The target is glucose-6-phosphate 1-dehydrogenase from Neognathae.

Target sequence: MGSRASVRGAAGPEPAGAMAGLSRSEVCGLLRQELSRDGAFGEPHAFVIFGASGDLARKKIYPTIWWLFRDGLLPDATFVVGFARTQLTVAQLREQTLPYMKAAPSEQAQLEAFFERQSWVRGQYGDPEAFRRLDAHLRALPGGPRAHRLFYLALPPGVYAPVTRHIRQACMGDGYGGAFG

Starting binder sequence: MSVRREDDATIVDYDYRRRDEDGRERVLAARLVYIFKNGNPIVIAITDRDLSLEDFKEALARFLLLFYRYLRSR

Modelled complex:
Amino acid sequence: MGSRASVRGAAGPEPAGAMAGLSRSEVCGLLRQELSRDGAFGEPHAFVIFGASGDLARKKIYPTIWWLFRDGLLPDATFVVGFARTQLTVAQLREQTLPYMKAAPSEQAQLEAFFERQSWVRGQYGDPEAFRRLDAHLRALPGGPRAHRLFYLALPPGVYAPVTRHIRQACMGDGYGGAFG
Amino acid sequence: MSVRREDDATIVDYDYRRRDEDGRERVLAARLVYIFKNGNPIVIAITDRDLSLEDFKEALARFLLLFYRYLRSR
């Protein structure tokens, strides 16, 4: 990824070619390196999954986030928020995702810690009020006003633009201001 | 890879080749949208929906690395 990768004063995302040449092991090593540095990545992360009750999330996205969490590839204070039209409790989410996570018996403490970081906001993707509720939920997470927010759209392409617009209007995290510019 | 600006957003489109566990070569399409308001960036990530679990691991790890480096470069 990257851009004219240099776009933001030479400080933008890495060029696509540089990322394409890295093995997964190298990417993971670089992730751990970024997480071990003082500063910006000691802040909480809020990983928001749109379409969180669907097949893509259940079978692939949640198991992937579990792998990242288990292997130390996320900040310790990472919280995962499902956003979907269907309400799930954390117990229901655990039941639906656990078969695809393949957690070993030795990983039970990590698994409990993983599910302690899950929460849910029910809402429709065309409803601006649902996005205001999502923003309020994110601000209420531990360290939430300063958290980095990443929104993963596990949705049909036809709704990408309106969902992005709602995020821009309601979920920008203004309470984070200044710490990372 | 391409980069463009639209108002307060920077859009990065990324394709790369990788080999899945079946040996088939894939081009993974991804879009990162960096949105800045009052200096507080967020990232919206979209990937190809037909990825295997191993492809999602590749995509998300790379997205996080790009995201973390972007935040650090601010």

All structures and binding outcomes here were predicted by a model, and none was measured in an assay.

The first variant changed the binder's leucine 64 to proline and leucine 66 to methionine. Both sat in its helix, Leu64 against the target's Leu68, and Leu66 against Pro13, Glu14 and Met19. The prediction was a large regression from the parent, here the starting design. The model could not place the variant reliably. Proline was the likelier culprit, since it breaks a helix's backbone hydrogen bonding.

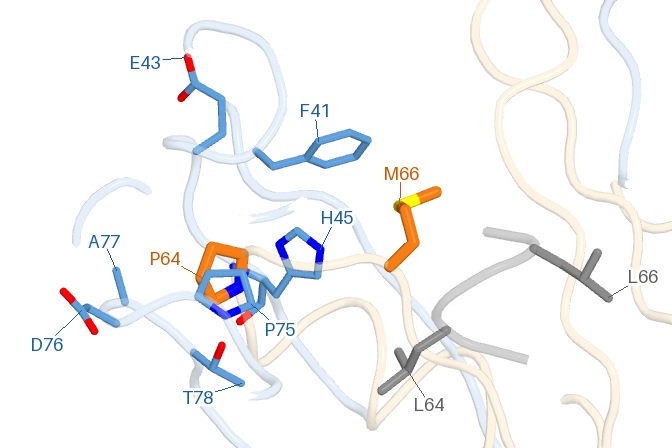
Leucine 64 to proline and leucine 66 to methionine, laid onto the parent's pose near target Phe41, His45 and Pro75, with old side chains gray, new ones orange and target residues blue. The close-ups each come from a single predicted structure, whose polar contacts are dashed; the text goes by what most predictions agree on, which may be fewer bonds.

Next, binder leucine 66 to isoleucine altered that same contact with the target's Pro13, Glu14 and Met19. Predicted affinity was about unchanged. Isoleucine rested on target Pro15 instead, suggesting that this loop did not demand one particular shape.

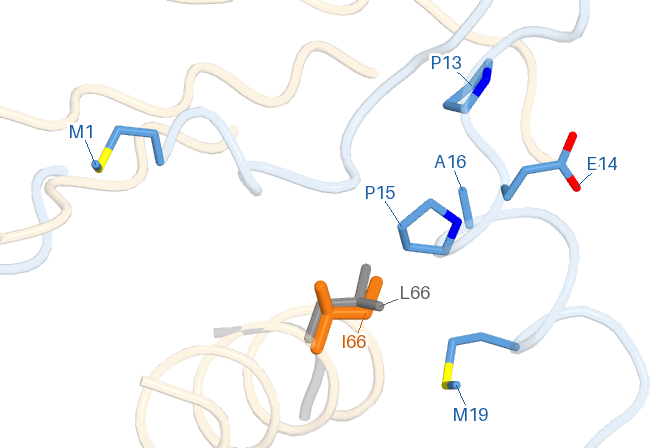
Leucine 66 to isoleucine, with target Pro13, Glu14, Pro15 and Met19.

Another variant combined methionine 1 to serine, glutamate 6 to phenylalanine, asparagine 38 to tyrosine and asparagine 40 to tyrosine. Binder Met1 had touched target Ala16 and Asn40 had touched Tyr176, while the other two had no stable partner. The model expected greatly diminished binding. No dependable pose emerged to explain why, though three new aromatic rings may have been hard to accommodate.

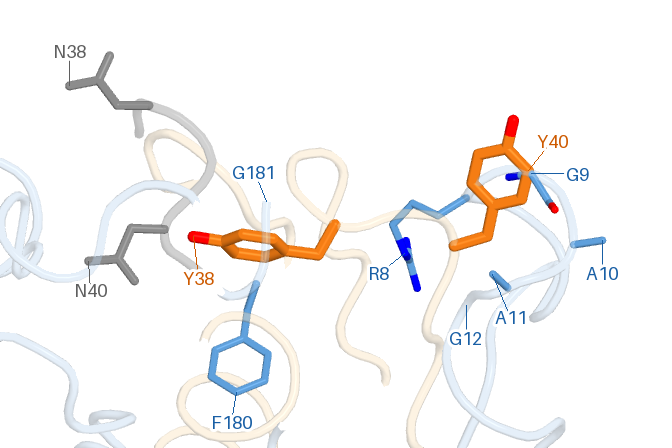
Asparagines 38 and 40 to tyrosine, laid onto the parent's pose near target Arg8 to Gly12 and Phe180.

Valine 3 to isoleucine, phenylalanine 36 to leucine, asparagine 40 to leucine and leucine 53 to arginine came together. The old binder residues had, respectively, grazed the target's Val7 and Met172 and leaned on its Tyr176 and Lys60. The computed result was a loss relative to the parent. The binder shifted, its Leu40 only skimmed the target, and its Arg53 hydrogen-bonded to the backbone of target Tyr100. Putting a positive charge where leucine had met a lysine may have contributed.

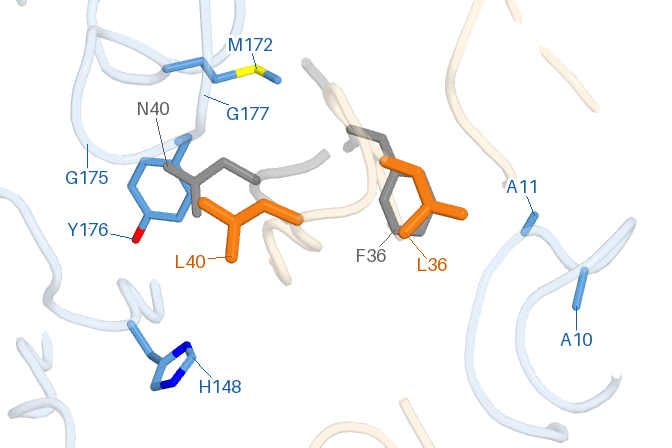
Asparagine 40 to leucine and phenylalanine 36 to leucine, with target His148, Met172 and Tyr176.

Threonine 47 to leucine was paired with arginine 62 to valine. The binder's threonine had hydrogen-bonded to target Tyr152, and its arginine to the backbone of Met19 and Leu22. According to the prediction, this variant bound much as the parent did. Those bonds vanished, but valine kept the arginine's packing against target Met19 and Val27, which perhaps mattered more.

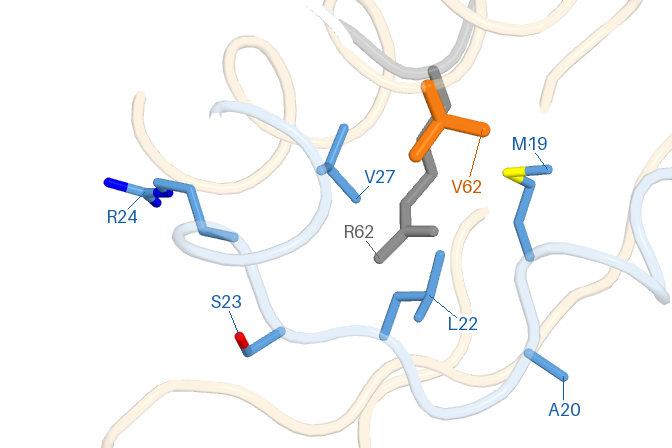
Arginine 62 to valine, with target Met19, Leu22 and Val27.

Then came arginine 49 to glutamine and glutamate 54 to lysine. Binder Arg49 had brushed target Leu56, and Glu54 had formed a salt bridge with Arg24. The pair produced essentially unaltered binding in the model. The bridge was lost, while binder Gln49 settled against target Leu56 and made a backbone hydrogen bond to Lys60. Either the effects cancelled or neither counted for much.

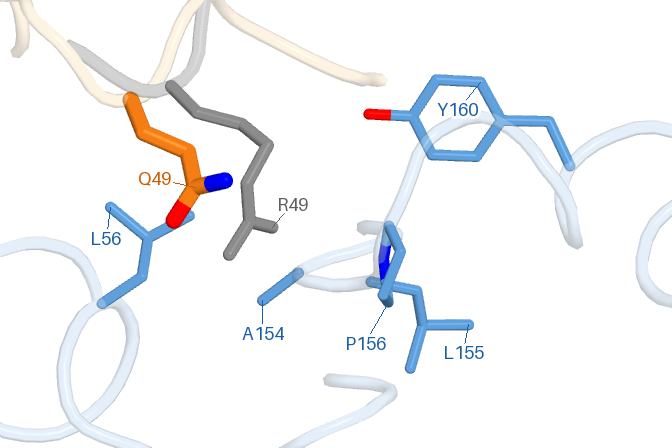
Arginine 49 to glutamine, with target Leu56, Leu155 and Pro156.

Aspartate 15 to asparagine removed a charge from the binder's second strand, at a position with no lasting target contact. The prediction was an improvement, and this variant became the parent. Asparagine found no steady partner either, although binder Val43 now met target Leu150. The contacts did not explain the gain.

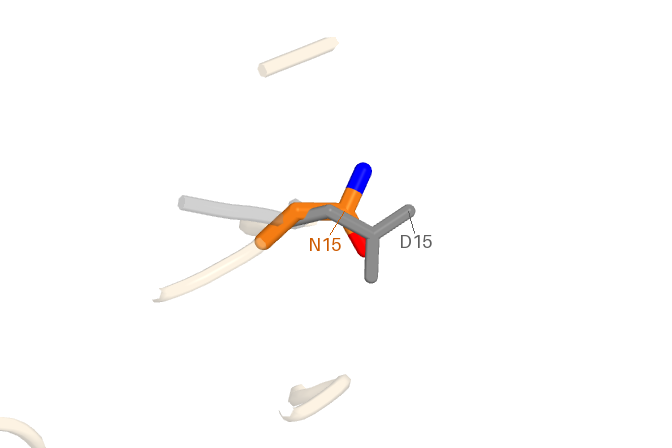
Aspartate 15 to asparagine, with no target residue close enough to draw.

The following variant carried aspartate 20 to asparagine, isoleucine 35 to leucine, valine 43 to proline and arginine 49 to proline. Binder Asp20 had no regular partner, Ile35 lay on target Arg168 and Met172, Val43 paired with the backbone of Arg149 and Phe151, and Arg49 grazed Leu56, Leu155 and Pro156. Predicted affinity rose, and all four replacements were carried forward. Leu35 additionally reached target Thr164. Pro43, lacking an amide hydrogen, lost the Arg149 bond but kept the one to Phe151. Pro49 gained the Leu56 and Lys60 contacts seen earlier with glutamine. Better packing or a stiffer backbone may have helped, but no replacement could be singled out.

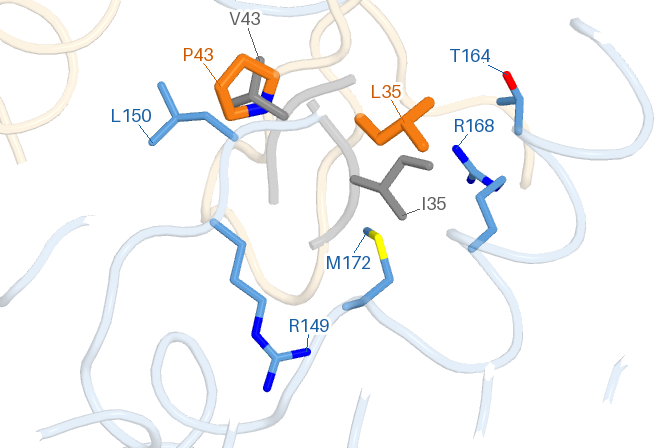
Valine 43 to proline and isoleucine 35 to leucine, with target Arg149, Leu150, Thr164, Arg168 and Met172.

Threonine 10 to isoleucine accompanied leucine 66 to glutamate. Binder Thr10 had no firm contact, and Leu66 now lay against target Pro15, Ala16 and Met19. The model expected roughly the same binding. Glutamate stayed on Met19 and hydrogen-bonded to the backbone of target Ala10, again suggesting an adaptable loop.

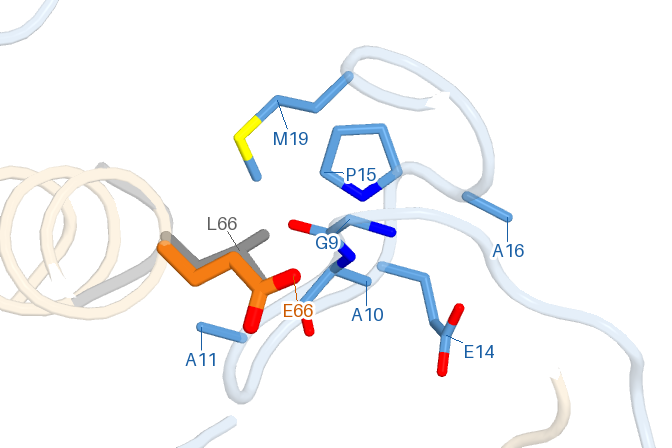
Leucine 66 to glutamate, with target Gly9, Ala10 and Met19.

Isoleucine 11 to glutamine changed a second-strand binder residue that did not consistently touch the target. The computed result fell short of the parent. Glutamine did not engage the target either, and contacts elsewhere were both gained and lost. Isoleucine favors strands, so it may have been supporting the binder's own fold.

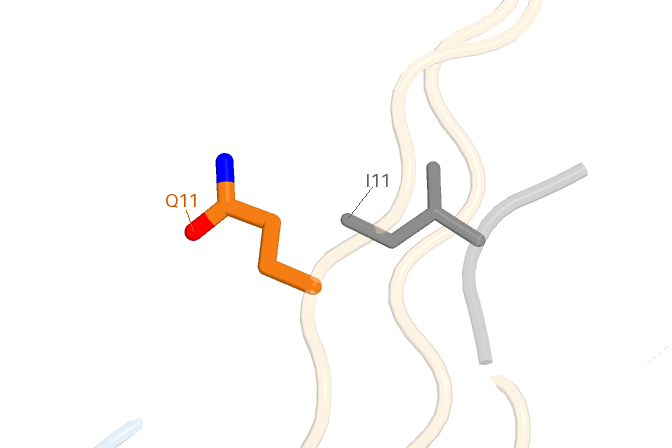
Isoleucine 11 to glutamine, with the parent laid onto the new pose and no target residue close enough to draw.

Arginine 17 to methionine came with leucine 65 to glutamate. Binder Arg17 had no stable contact, whereas Leu65 nestled among the target's Met19, Val27, Leu30 and Leu31. According to the prediction, the variant bound worse than the parent. Glutamate retained only Leu30, and a charge probably suited this hydrophobic patch poorly.

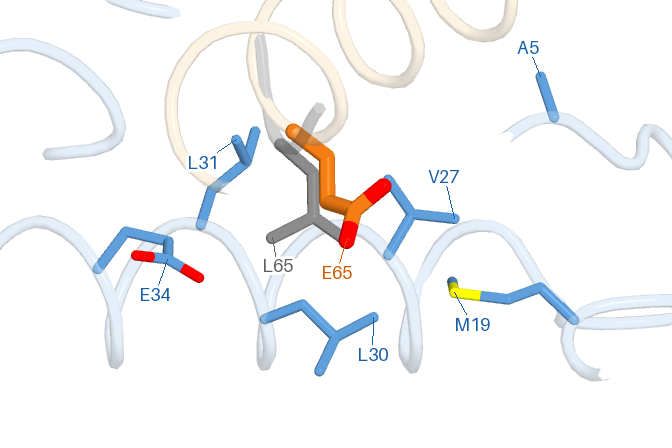
Leucine 65 to glutamate, with target Met19, Val27, Leu30 and Leu31.

Serine 2 to tryptophan, arginine 17 to valine, leucine 64 to lysine and arginine 72 to glutamine were tried together. The first two binder positions lacked steady partners, Leu64 touched target Leu68 and Leu74, and Arg72 formed a salt bridge with Glu34. The combination produced far weaker predicted binding. The model found no trustworthy arrangement. Lysine among leucines was a plausible cause, as was removing the bridging arginine.

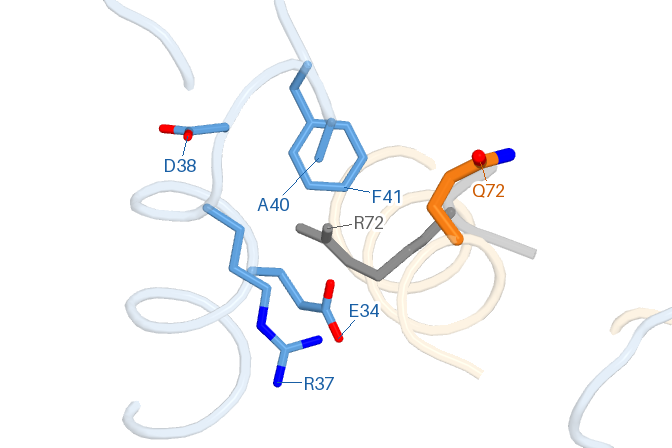
Arginine 72 to glutamine, laid onto the parent's pose near target Glu34, Arg37 and Phe41.

Phenylalanine 36 to glutamine was joined by leucine 51 to isoleucine. Binder Phe36 had just reached target Met172, and the backbone of Leu51 had hydrogen-bonded to Lys60. The prediction was a regression from the parent. Isoleucine kept that bond, but glutamine lost touch with the target, and binder Pro49 left target Leu56. Such modest changes left the cause unclear.

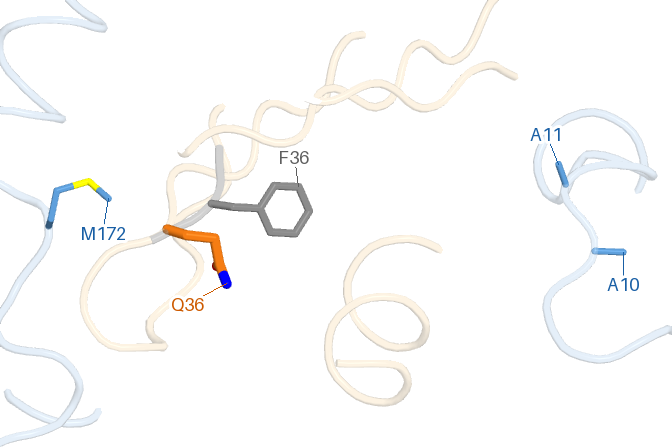
Phenylalanine 36 to glutamine, with target Ala10, Ala11 and Met172.

Another set comprised valine 12 to isoleucine, asparagine 15 to glutamate, glutamate 58 to valine and leucine 65 to isoleucine. The first three binder residues had only glancing contacts, while Leu65 filled the patch of target Met19, Val27, Leu30 and Leu31. Predicted affinity dropped. The binder moved, its Val58 met target Arg24, and its Ile65 missed Met19. Isoleucine's shape may have fitted less well, and restoring a negative charge at position 15 may have undone the earlier gain.

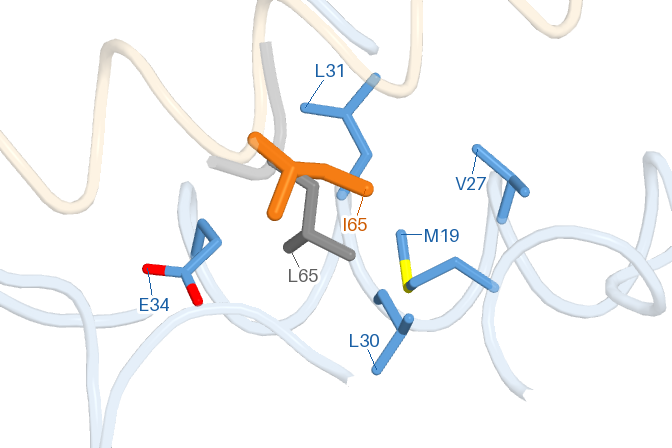
Leucine 65 to isoleucine, with target Met19, Val27, Leu30 and Leu31.

Asparagine 15 to leucine, lysine 37 to arginine, leucine 51 to threonine and arginine 62 to proline formed the next variant. Binder Asn15 had skimmed target Gly2, Lys37 had engaged Met172 and Gly173, Leu51 had bonded to Lys60, and Arg62 had held Met19, Leu22 and Val27. The model expected much poorer binding. The pose changed, with binder Arg37 turning to target Tyr176 and Phe180, and Pro62 making neither of arginine's hydrogen bonds. Since valine had been tolerated without those bonds, distortion of the helix by proline seemed a better explanation.

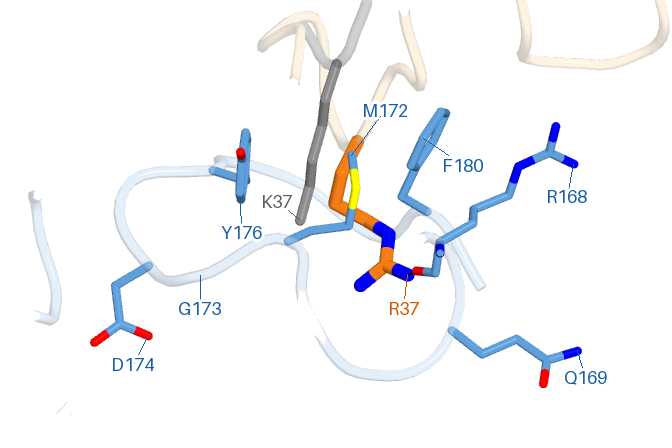
Lysine 37 to arginine, with target Met172, Gly173, Tyr176 and Phe180.

Leucine 71 to arginine altered a residue near the end of the binder's helix that rested on target Phe41 and His148. The computed result was near parity with the parent. Arginine kept both contacts, reached Phe180, and added a salt bridge to Glu43 and a hydrogen bond to His148. Binder Tyr68 meanwhile lost its hold on target His45, which may have offset these additions.

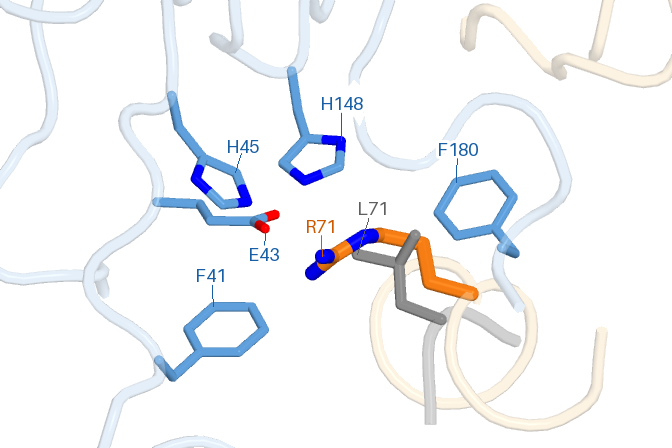
Leucine 71 to arginine, with target Phe41, Glu43, His148 and Phe180.

Tyrosine 68 to arginine replaced a binder ring that lay against the target's Leu31, Glu34, Leu35, Phe41 and His45 and hydrogen-bonded to that histidine. According to the prediction, the variant bound less well than the parent. Arginine preserved the hydrogen bond but lost Leu31 and Phe41, implying that the ring's hydrophobic packing mattered.

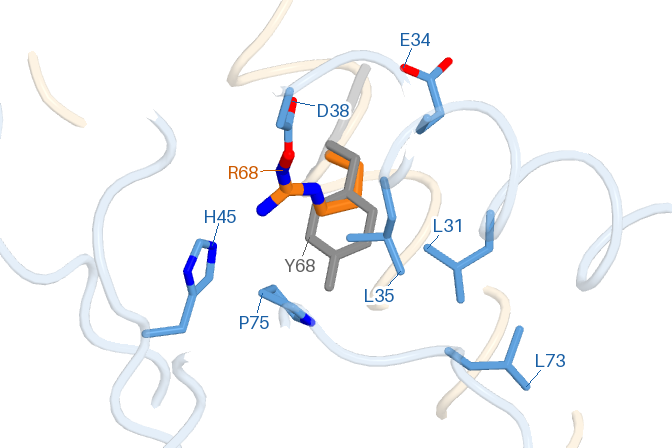
Tyrosine 68 to arginine, with target Leu31, Glu34, Leu35 and His45.

Asparagine 40 to arginine was combined with alanine 45 to phenylalanine in the binder's fourth strand. Asn40 had touched target Tyr176, while Ala45 had paired with the backbone of Phe151 and Leu153 and touched Tyr152. The two produced tighter predicted binding and were kept. Arginine added target Gly175, and phenylalanine preserved the pairing while extending onto Leu150. The ring plausibly filled space that alanine left open, though neither replacement was tested alone.

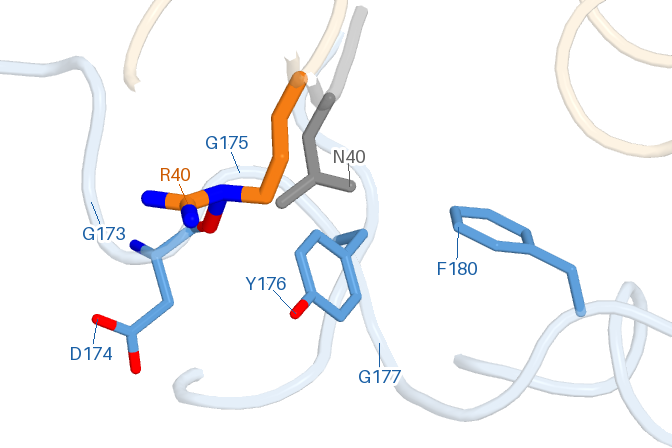
Asparagine 40 to arginine, with target Gly175, Tyr176 and Phe180.

That variant was the best overall, with a confidently modelled interface and far better predicted binding than the start. It carried Asn15, Asn20, Leu35, Arg40, Pro43, Phe45 and Pro49.

Final binder sequence: MSVRREDDATIVDYNYRRRNEDGRERVLAARLVYLFKNGRPIPIFITDPDLSLEDFKEALARFLLLFYRYLRSR

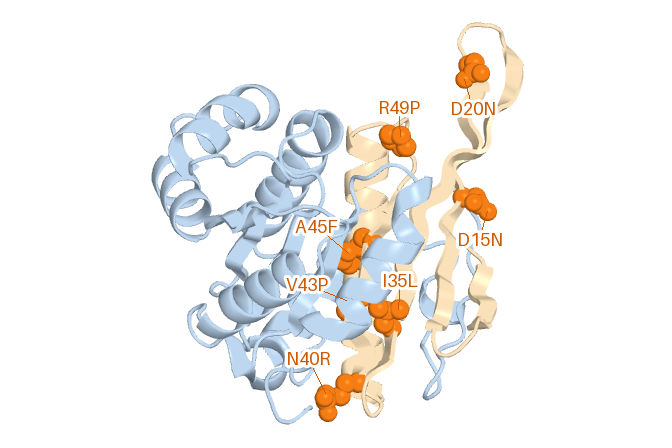
The final complex, with the target pale blue, the binder pale orange and side chains that differ from the start as orange spheres.

For this target, the predictions favored a paired strand and a hydrophobic helix face. Binder positions 43 and 45 bonded to the backbone of target Phe151 and Leu153, with nonpolar side chains from 42 to 46 covering the surrounding surface and Leu35 lying on the helix bearing Thr164 and Arg168. On the binder's helix, Phe56, Leu60 and Leu64 lined the target's surface from Leu56 to Leu68. Position 65 did best with leucine against target Met19, Val27, Leu30 and Leu31, and position 68 with an aromatic ring against Leu31 and Phe41. Binder Arg69 and Arg72 supplied salt bridges to target Glu34.

Binder positions 66 and 71 accepted charged side chains, and extra polar contacts did not by themselves improve predicted binding. Away from the interface, the model preferred asparagine to aspartate at 15 and isoleucine to glutamine at 11. It disfavored arginine at 68 and, on the weaker evidence of combined replacements, proline within the helix and charges at 64 or 65.